User: The target is a bacterial ferritin-like diiron domain-containing protein.

Target sequence: MIELLNTALATEYVCTLRYYRHYFMAKGMLADAVKGEFLEHAQQEQAHAHRLAERIVQLGGEPDLNPDTLTKRSHAEYKEGSDLRDMVKENLIAERIAIDSYREMIDFIGDKDTTTKRILEDILAQEEEHADEFADLLEGWIGE

Starting minibinder sequence: MKKIELTPEDRELLNAARGTFHMLGKKWERAGDDEERRAKIRRKIDDTSAKLQILLDIIIERALNQ

Folding the sequences together gives this model.
Amino acid sequence: MIELLNTALATEYVCTLRYYRHYFMAKGMLADAVKGEFLEHAQQEQAHAHRLAERIVQLGGEPDLNPDTLTKRSHAEYKEGSDLRDMVKENLIAERIAIDSYREMIDFIGDKDTTTKRILEDILAQEEEHADEFADLLEGWIGE
Amino acid sequence: MKKIELTPEDRELLNAARGTFHMLGKKWERAGDDEERRAKIRRKIDDTSAKLQILLDIIIERALNQ
């Protein structure tokens, strides 16, 4: 349990940093709406990390916050993104990885820990919304 | 007759706007009766529309000044 939650915690921090990177690097007048989505998602990922870290402590574990191994513990990758479209694509890939990871964790927990299961289900719902948003954005992206 | 030519940056910005409107339209459909979500979506649509108008004015003015 604790090891799985610490992997999810690392994934949330990597995603937080990736979204902040994309937020700061997204430029252009009409990029503001996409840039705003990156900031909102960064803040939500940081809130997810907070909930996971609190739960790990409640279960008698220790949150693993060592930055030296952060990216190795994470399921999702940190990607800098070469342009706005690439940033959206990379974020969609990372959201789908996170969704799959949360679904597997929820299935593993089953009925053994309903409090942790509820936390993961709430996070999963937000990650699914993130994926829908980016998929819709790319669907409307026509031409190069 | 002059033609309007788009730079690669112009095309990227127009695509970002088109994607944004498509995404916001889907979010609007999903929001249902949630007035707080709808108000937030409306503000994002209005902001994007205003900026699109400014971009189009810039592109047109650039073409007229060639």

Every structure here, and every gain, loss or tie in binding, is a computational estimate rather than a measurement.

Could the binder replacements p.Asn15Gln and p.Lys51Ala weaken the interaction?

Expert: Unlikely; they are predicted to strengthen it. In the binder's first helix, Gln15 still rests against target Trp141 but loses asparagine's hydrogen bond to the Ile142 backbone. In the second helix, Ala51 keeps target Leu30 while giving up lysine's contact with Met29 and salt bridge to Asp32. Binder Glu12 also escapes the like charge of target Asp83. Neither replacement can take sole credit, and both enter the running best.

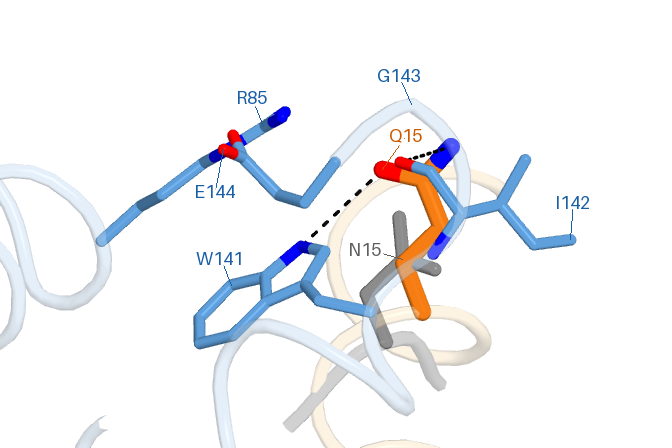
Position 15 (p.Asn15Gln) near target Trp141 and Ile142, with the old side chain gray, the new one orange and target residues blue. Dashes in these pictures mark polar contacts in a single prediction; the discussion ignores those that don't recur across predictions.

User: Would the binder bind better or worse after p.Ala16Leu and p.Gly19Asp?

Expert: Neither; predicted binding is similar, so the running best stands. Leu16 adds target Leu30 to alanine's contact with Trp141. Asp19, where glycine only grazed the target, meets Leu137 and hydrogen-bonds to the Gly140 backbone. However, binder His22 loses its hydrogen bond to target Glu139, so gains and losses may cancel.

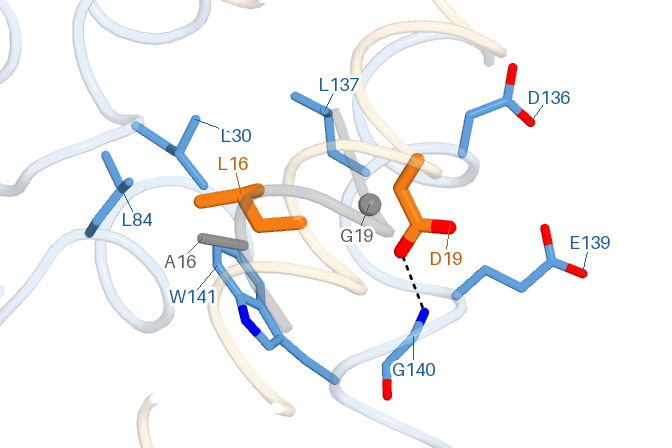
p.Ala16Leu and p.Gly19Asp beside target Leu30, Leu137, Gly140 and Trp141.

User: Give a verdict on p.Ile54Met: tighter, looser or the same?

Expert: The same, as modelled, and it is not kept. Isoleucine in the second helix lies against target Met29, which methionine only brushes. Binder Ile58 picks up that contact, perhaps compensating.

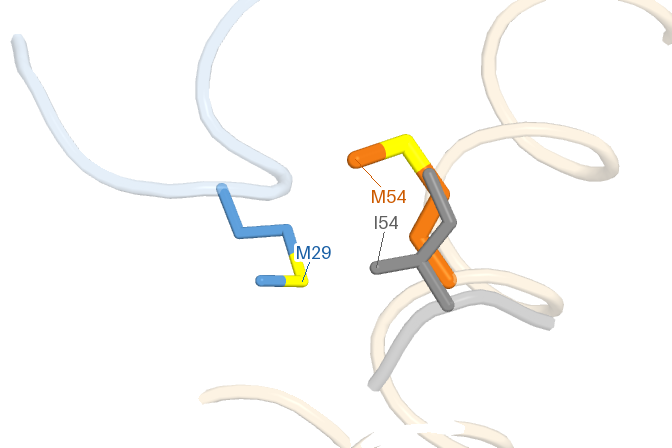
p.Ile54Met next to target Met29.

User: After p.His22Gln and p.Met23Asn, does binding go down?

Expert: Yes, it falls steeply in the prediction, and the pair is discarded. His22 lay against target Asp136, Glu139 and Gly140, while Met23 spanned Glu37, Glu133, Asp136 and Leu137. The mutant cannot be placed reliably on the target, so its contacts are unknown. Losing a ring and a long nonpolar chain may hollow out the interface, but the two effects cannot be separated.

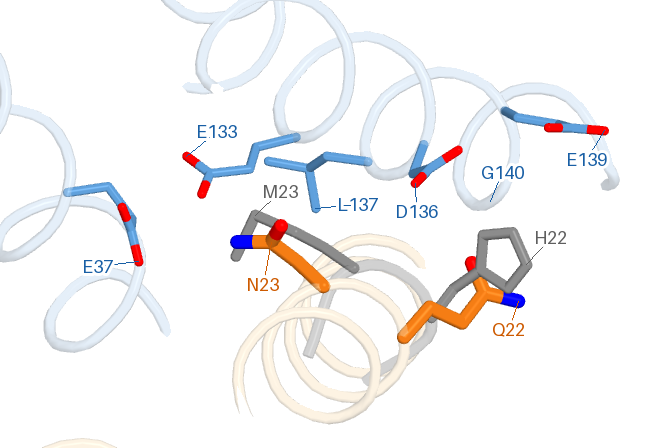
p.His22Gln and p.Met23Asn with target Glu37, Glu133, Asp136, Leu137 and Glu139.

User: Assume p.Leu13Asn were introduced. Is binding predicted to drop?

Expert: No, it is predicted to rise, and Asn13 joins the running best. Leucine scarcely reached the target's loop at Met29 and Leu30. Asparagine settles against Gly28, Met29 and Leu30 and hydrogen-bonds to the backbone of the last two. Loops often leave backbone groups exposed, which probably suits a short amide better than a hydrocarbon.

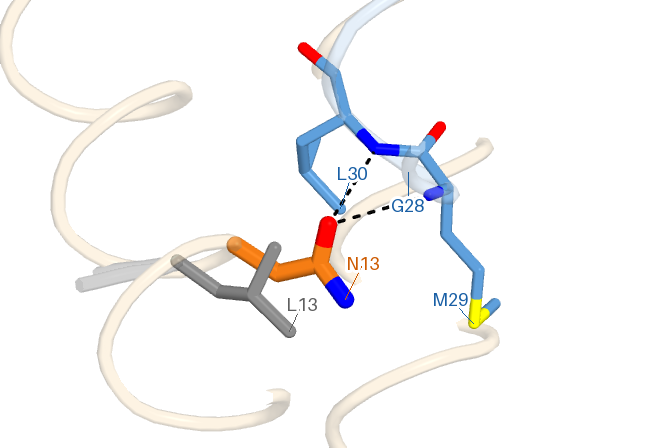
p.Leu13Asn alongside target Gly28, Met29 and Leu30.

User: What happens to binding with p.Gln15Asn?

Expert: Computed binding stays put, so Gln15 remains. Glutamine both touches and hydrogen-bonds to target Trp141 in the running best. Asparagine drops the bond but contacts Trp141 and Ile142. Either amide seems to serve, hinting that position 15 was not the main source of the first mutant's gain.

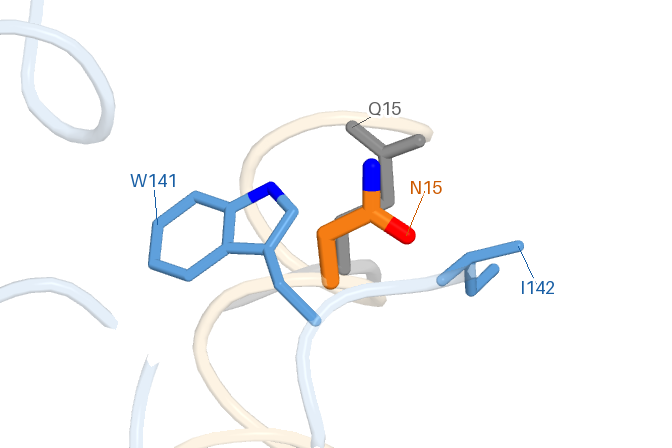
p.Gln15Asn near target Trp141 and Ile142.

User: Could p.Glu12Asp with p.Arg30Met weaken the interaction?

Expert: Yes, the predictions say it likely does, and neither is kept. Binder Glu12 only skimmed target Asp83 and Leu84, whereas Arg30 formed a salt bridge with target Asp136. Neither new residue holds a lasting contact. The missing bridge is the likelier cause, though this mutant does not isolate it.

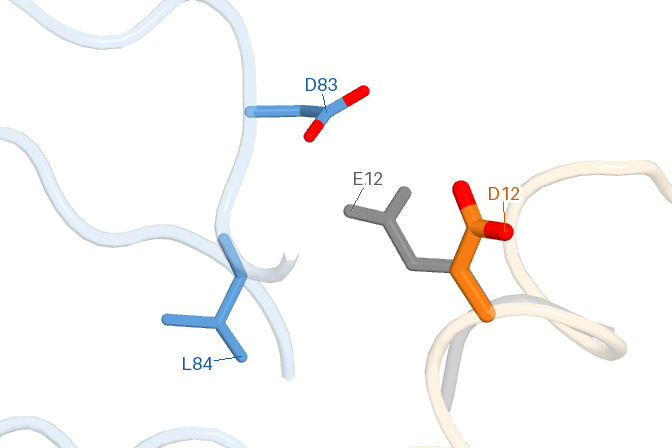
p.Glu12Asp near target Asp83 and Leu84.

User: Would binding be better or worse after p.Thr48Met?

Expert: Worse, going by the model, so Thr48 stays. From the second helix, methionine presses on target Leu30 and Ala33, which threonine hardly reached. But binder Asn13 loses its contact with target Met29 and its hydrogen bond to the Leu30 backbone. The added bulk may push that loop out of a better arrangement.

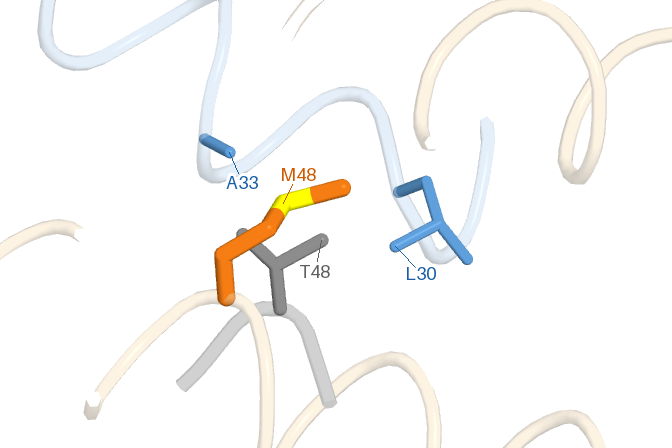
p.Thr48Met facing target Leu30 and Ala33.

User: Your verdict on p.His22Tyr: tighter, looser or the same?

Expert: The same, by prediction, leaving the running best unchanged. Tyrosine reproduces histidine's contacts with target Asp136, Glu139 and Gly140, including the hydrogen bond to Glu139. Both offer a flat ring with a hydrogen-bond donor, which may be what this site needs.

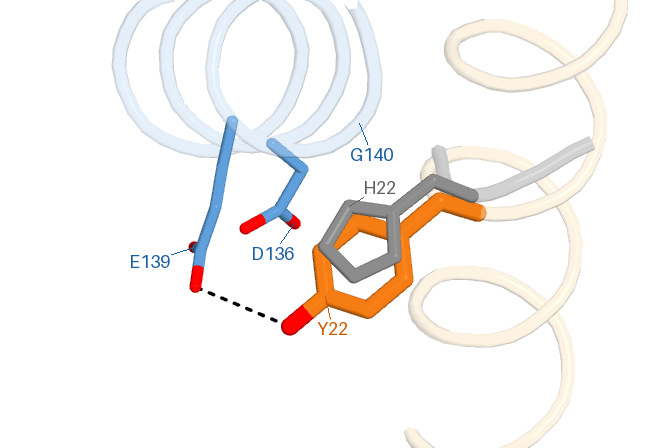
p.His22Tyr with target Asp136, Glu139 and Gly140.

User: Does binding go down after p.Gly19Ala?

Expert: No, it is expected to go up instead, and Ala19 is carried forward. Its methyl group nestles against target Leu137, Gly140 and Trp141, which glycine barely reached. Binder Gln15 and Arg18 also gain hydrogen bonds to the target backbone, at Ile142 and Gly140 respectively. Alanine probably fills a small gap while steadying the first helix.

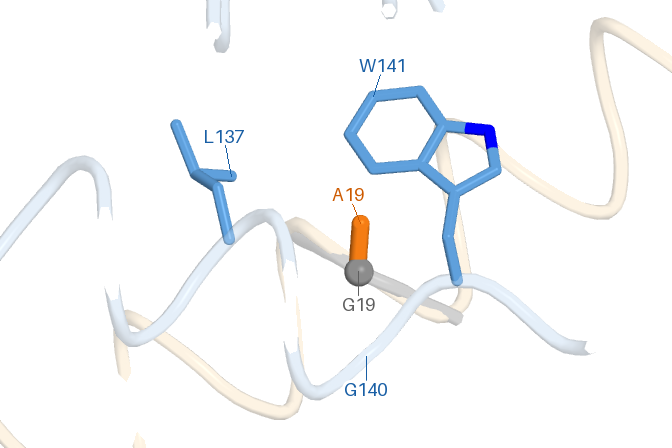
p.Gly19Ala among target Leu137, Gly140 and Trp141.

User: Suppose p.Arg30Leu were introduced. Is binding predicted to drop?

Expert: Yes, a drop is predicted, and Arg30 is retained. Leucine cannot replace the salt bridge to target Asp136 and finds no stable partner. Together with the earlier methionine, this suggests that the acidic surface here rewards positive charge over nonpolar bulk.

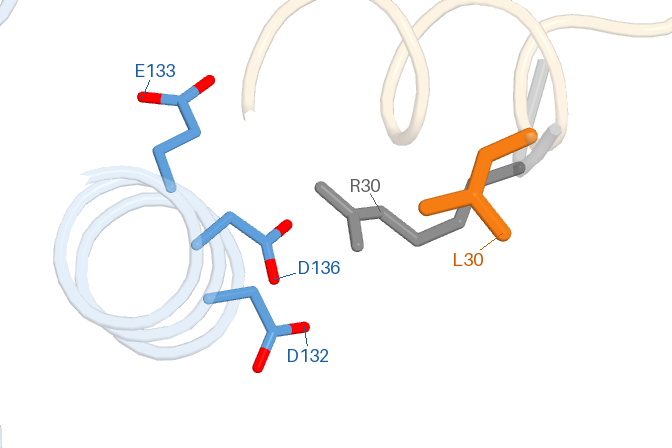
p.Arg30Leu opposite target Asp132, Glu133 and Asp136.

User: What does p.Ala51Gly do to binding?

Expert: Modelled binding decreases, so Ala51 stays. Alanine sits against target Leu30, while glycine only grazes Met29 and Leu30. Binder Ala16 loses its contact with Leu30 too. Removing the methyl likely leaves a gap and may loosen the second helix.

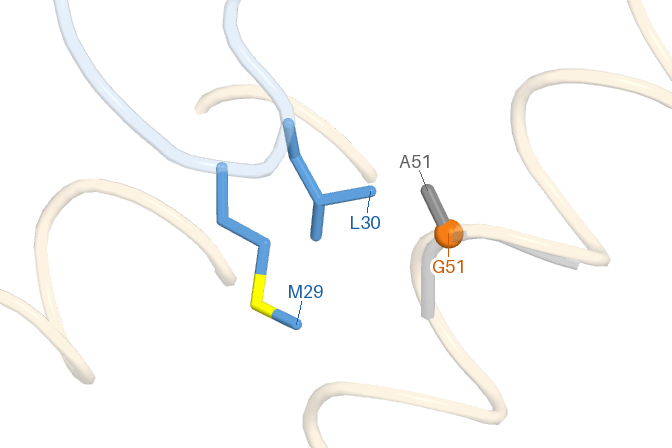
p.Ala51Gly beside target Met29 and Leu30.

User: Could p.Lys44Ala and p.Leu52Ala weaken the interaction?

Expert: Yes, a large weakening is predicted, and both are set aside. Binder Lys44 formed salt bridges with target Glu37 and Glu40, which alanine cannot do. Position 52 hardly touches target Leu30 before or after, though leucine might support the binder's own fold. Several first-helix contacts also vanish, including Arg18's hydrogen bond. The lost charge is a plausible cause, but may not be the only one.

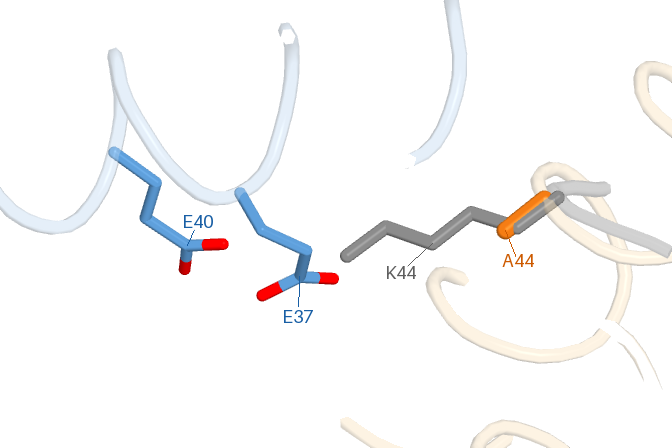
p.Lys44Ala opposite target Glu37 and Glu40.

User: Better or worse after p.Arg18Met?

Expert: Worse, the model suggests, so Arg18 remains. Methionine keeps the contact with target Ile142 but loses arginine's hydrogen bond to the Gly140 backbone. A new backbone bond between binder Ala19 and target Gly140 apparently fails to compensate. The end of this target helix may prefer a long side chain that donates hydrogen bonds.

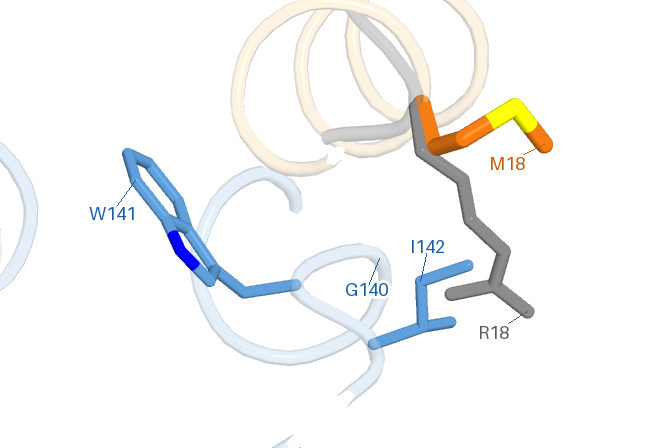
p.Arg18Met near target Gly140, Trp141 and Ile142.

User: Give a verdict on p.Ala16Ile: tighter, looser or the same?

Expert: Tighter, as computed, and Ile16 enters the running best. Alanine contacted only target Leu30, whereas isoleucine reaches Leu30, Leu84 and Trp141, probably filling the hydrophobic space between them. Leucine here brought no net gain earlier, but it came with Asp19 and did not engage Leu84, so it is an imperfect comparison.

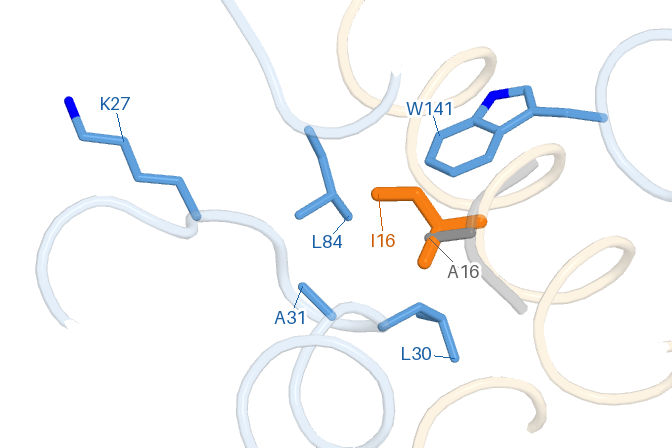
p.Ala16Ile among target Leu30, Leu84 and Trp141.

User: After p.Ile54Glu, does binding go down?

Expert: No, it stays level in the prediction, and Ile54 is kept. Glutamate lies against target Met29 as isoleucine did. Its carbon stem can presumably supply the contact while its charge points toward water.

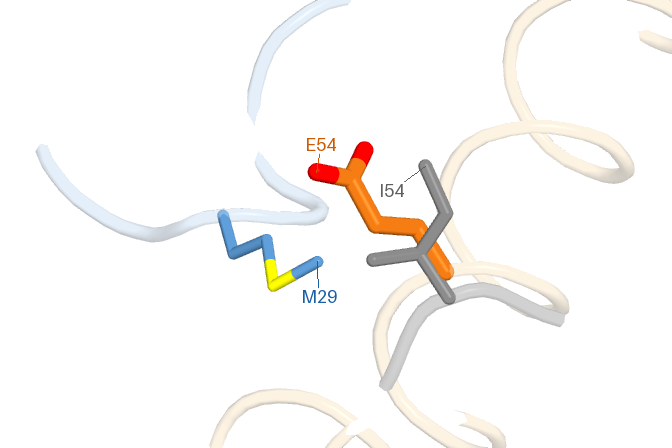
p.Ile54Glu next to target Met29.

User: Assume p.Thr20Ser were introduced. Is binding predicted to drop?

Expert: No, it is predicted to hold steady, so the running best is unchanged. Both residues make only glancing contact with target Leu30, Ala33, Val34 and Leu137. Threonine's extra methyl seems to contribute little.

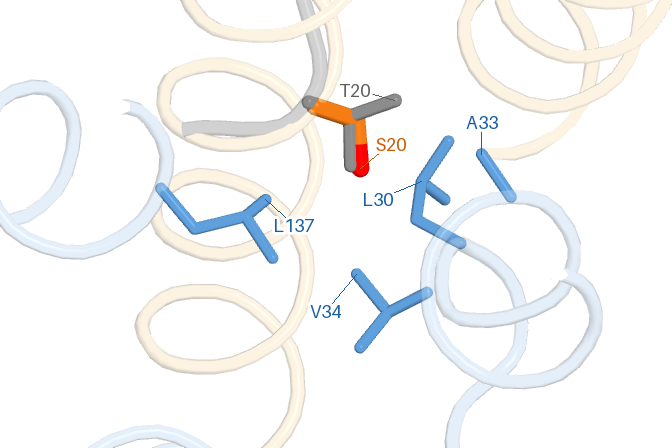
p.Thr20Ser near target Leu30, Ala33, Val34 and Leu137.

User: What happens to binding with p.Lys27Ile and p.Arg37Met?

Expert: Predicted binding decreases sharply, and neither is adopted. Binder Lys27 formed salt bridges with target Glu37 and Glu133, and binder Arg37 with target Glu129. The mutant has no trustworthy bound arrangement from which to read new contacts. Removing both positive charges from opposite an acidic surface probably explains the loss, though their shares are unknown.

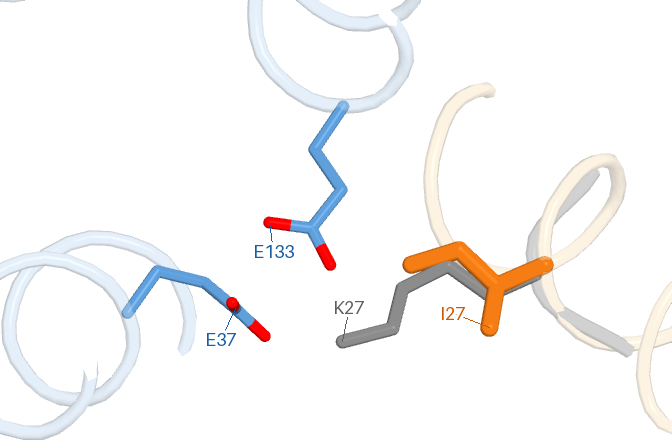
p.Lys27Ile near target Glu37 and Glu133, with the mutant laid onto the earlier design's pose.

User: Could p.Ile54Ala weaken the interaction?

Expert: Unlikely; it is expected to stay similar, and Ile54 remains. Alanine largely gives up the contact with target Met29 at no evident cost. With methionine and glutamate also tolerated, that contact appears dispensable.

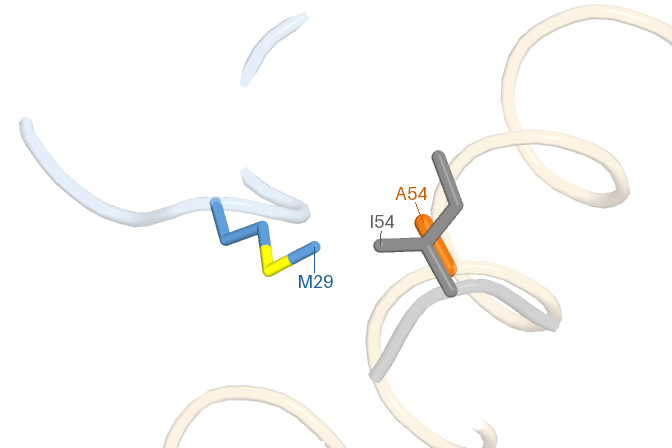
p.Ile54Ala next to target Met29.

User: Which design is best overall, and what does this target want?

Expert: The best carries p.Leu13Asn, p.Asn15Gln, p.Ala16Ile, p.Gly19Ala and p.Lys51Ala. It is predicted to bind far better than the starting design, with a confidently modelled interface.

Final sequence: MKKIELTPEDRENLQIARATFHMLGKKWERAGDDEERRAKIRRKIDDTSAALQILLDIIIERALNQ

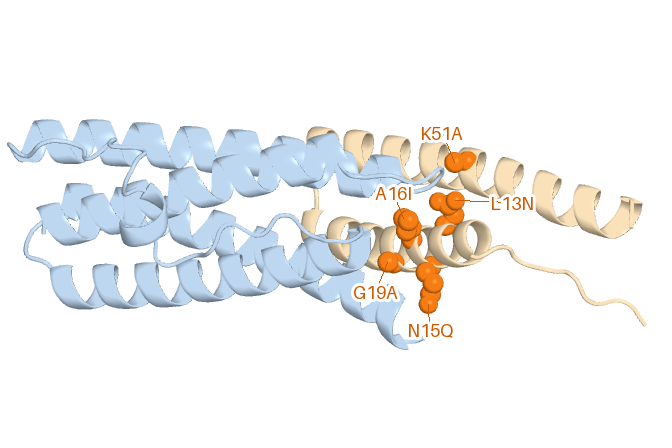
The whole final complex, with the target pale blue, the binder pale orange and side chains that differ from the start as orange spheres.

The predictions favor nonpolar side chains sized to the space available: isoleucine at binder position 16 between target Leu30, Leu84 and Trp141, alanine at 19 against Leu137, Gly140 and Trp141, and alanine at 51 on Leu30. Where the target exposes backbone, they favor hydrogen-bonding side chains, with Asn13 at the Met29 and Leu30 loop and Arg18 at Gly140.

Facing the target's acidic helices, they favor keeping binder Arg30 and probably Lys27, Arg37 and Lys44, although those three were changed only in pairs. The same caution applies to keeping Met23 and Leu52. Position 22 accepts histidine or tyrosine, 15 either amide, 20 threonine or serine, and 54 varied chemistry.

They disfavor trading those positive charges for nonpolar residues, putting glycine at 19 or 51, crowding position 48 with methionine, and swapping both 22 and 23 for amides.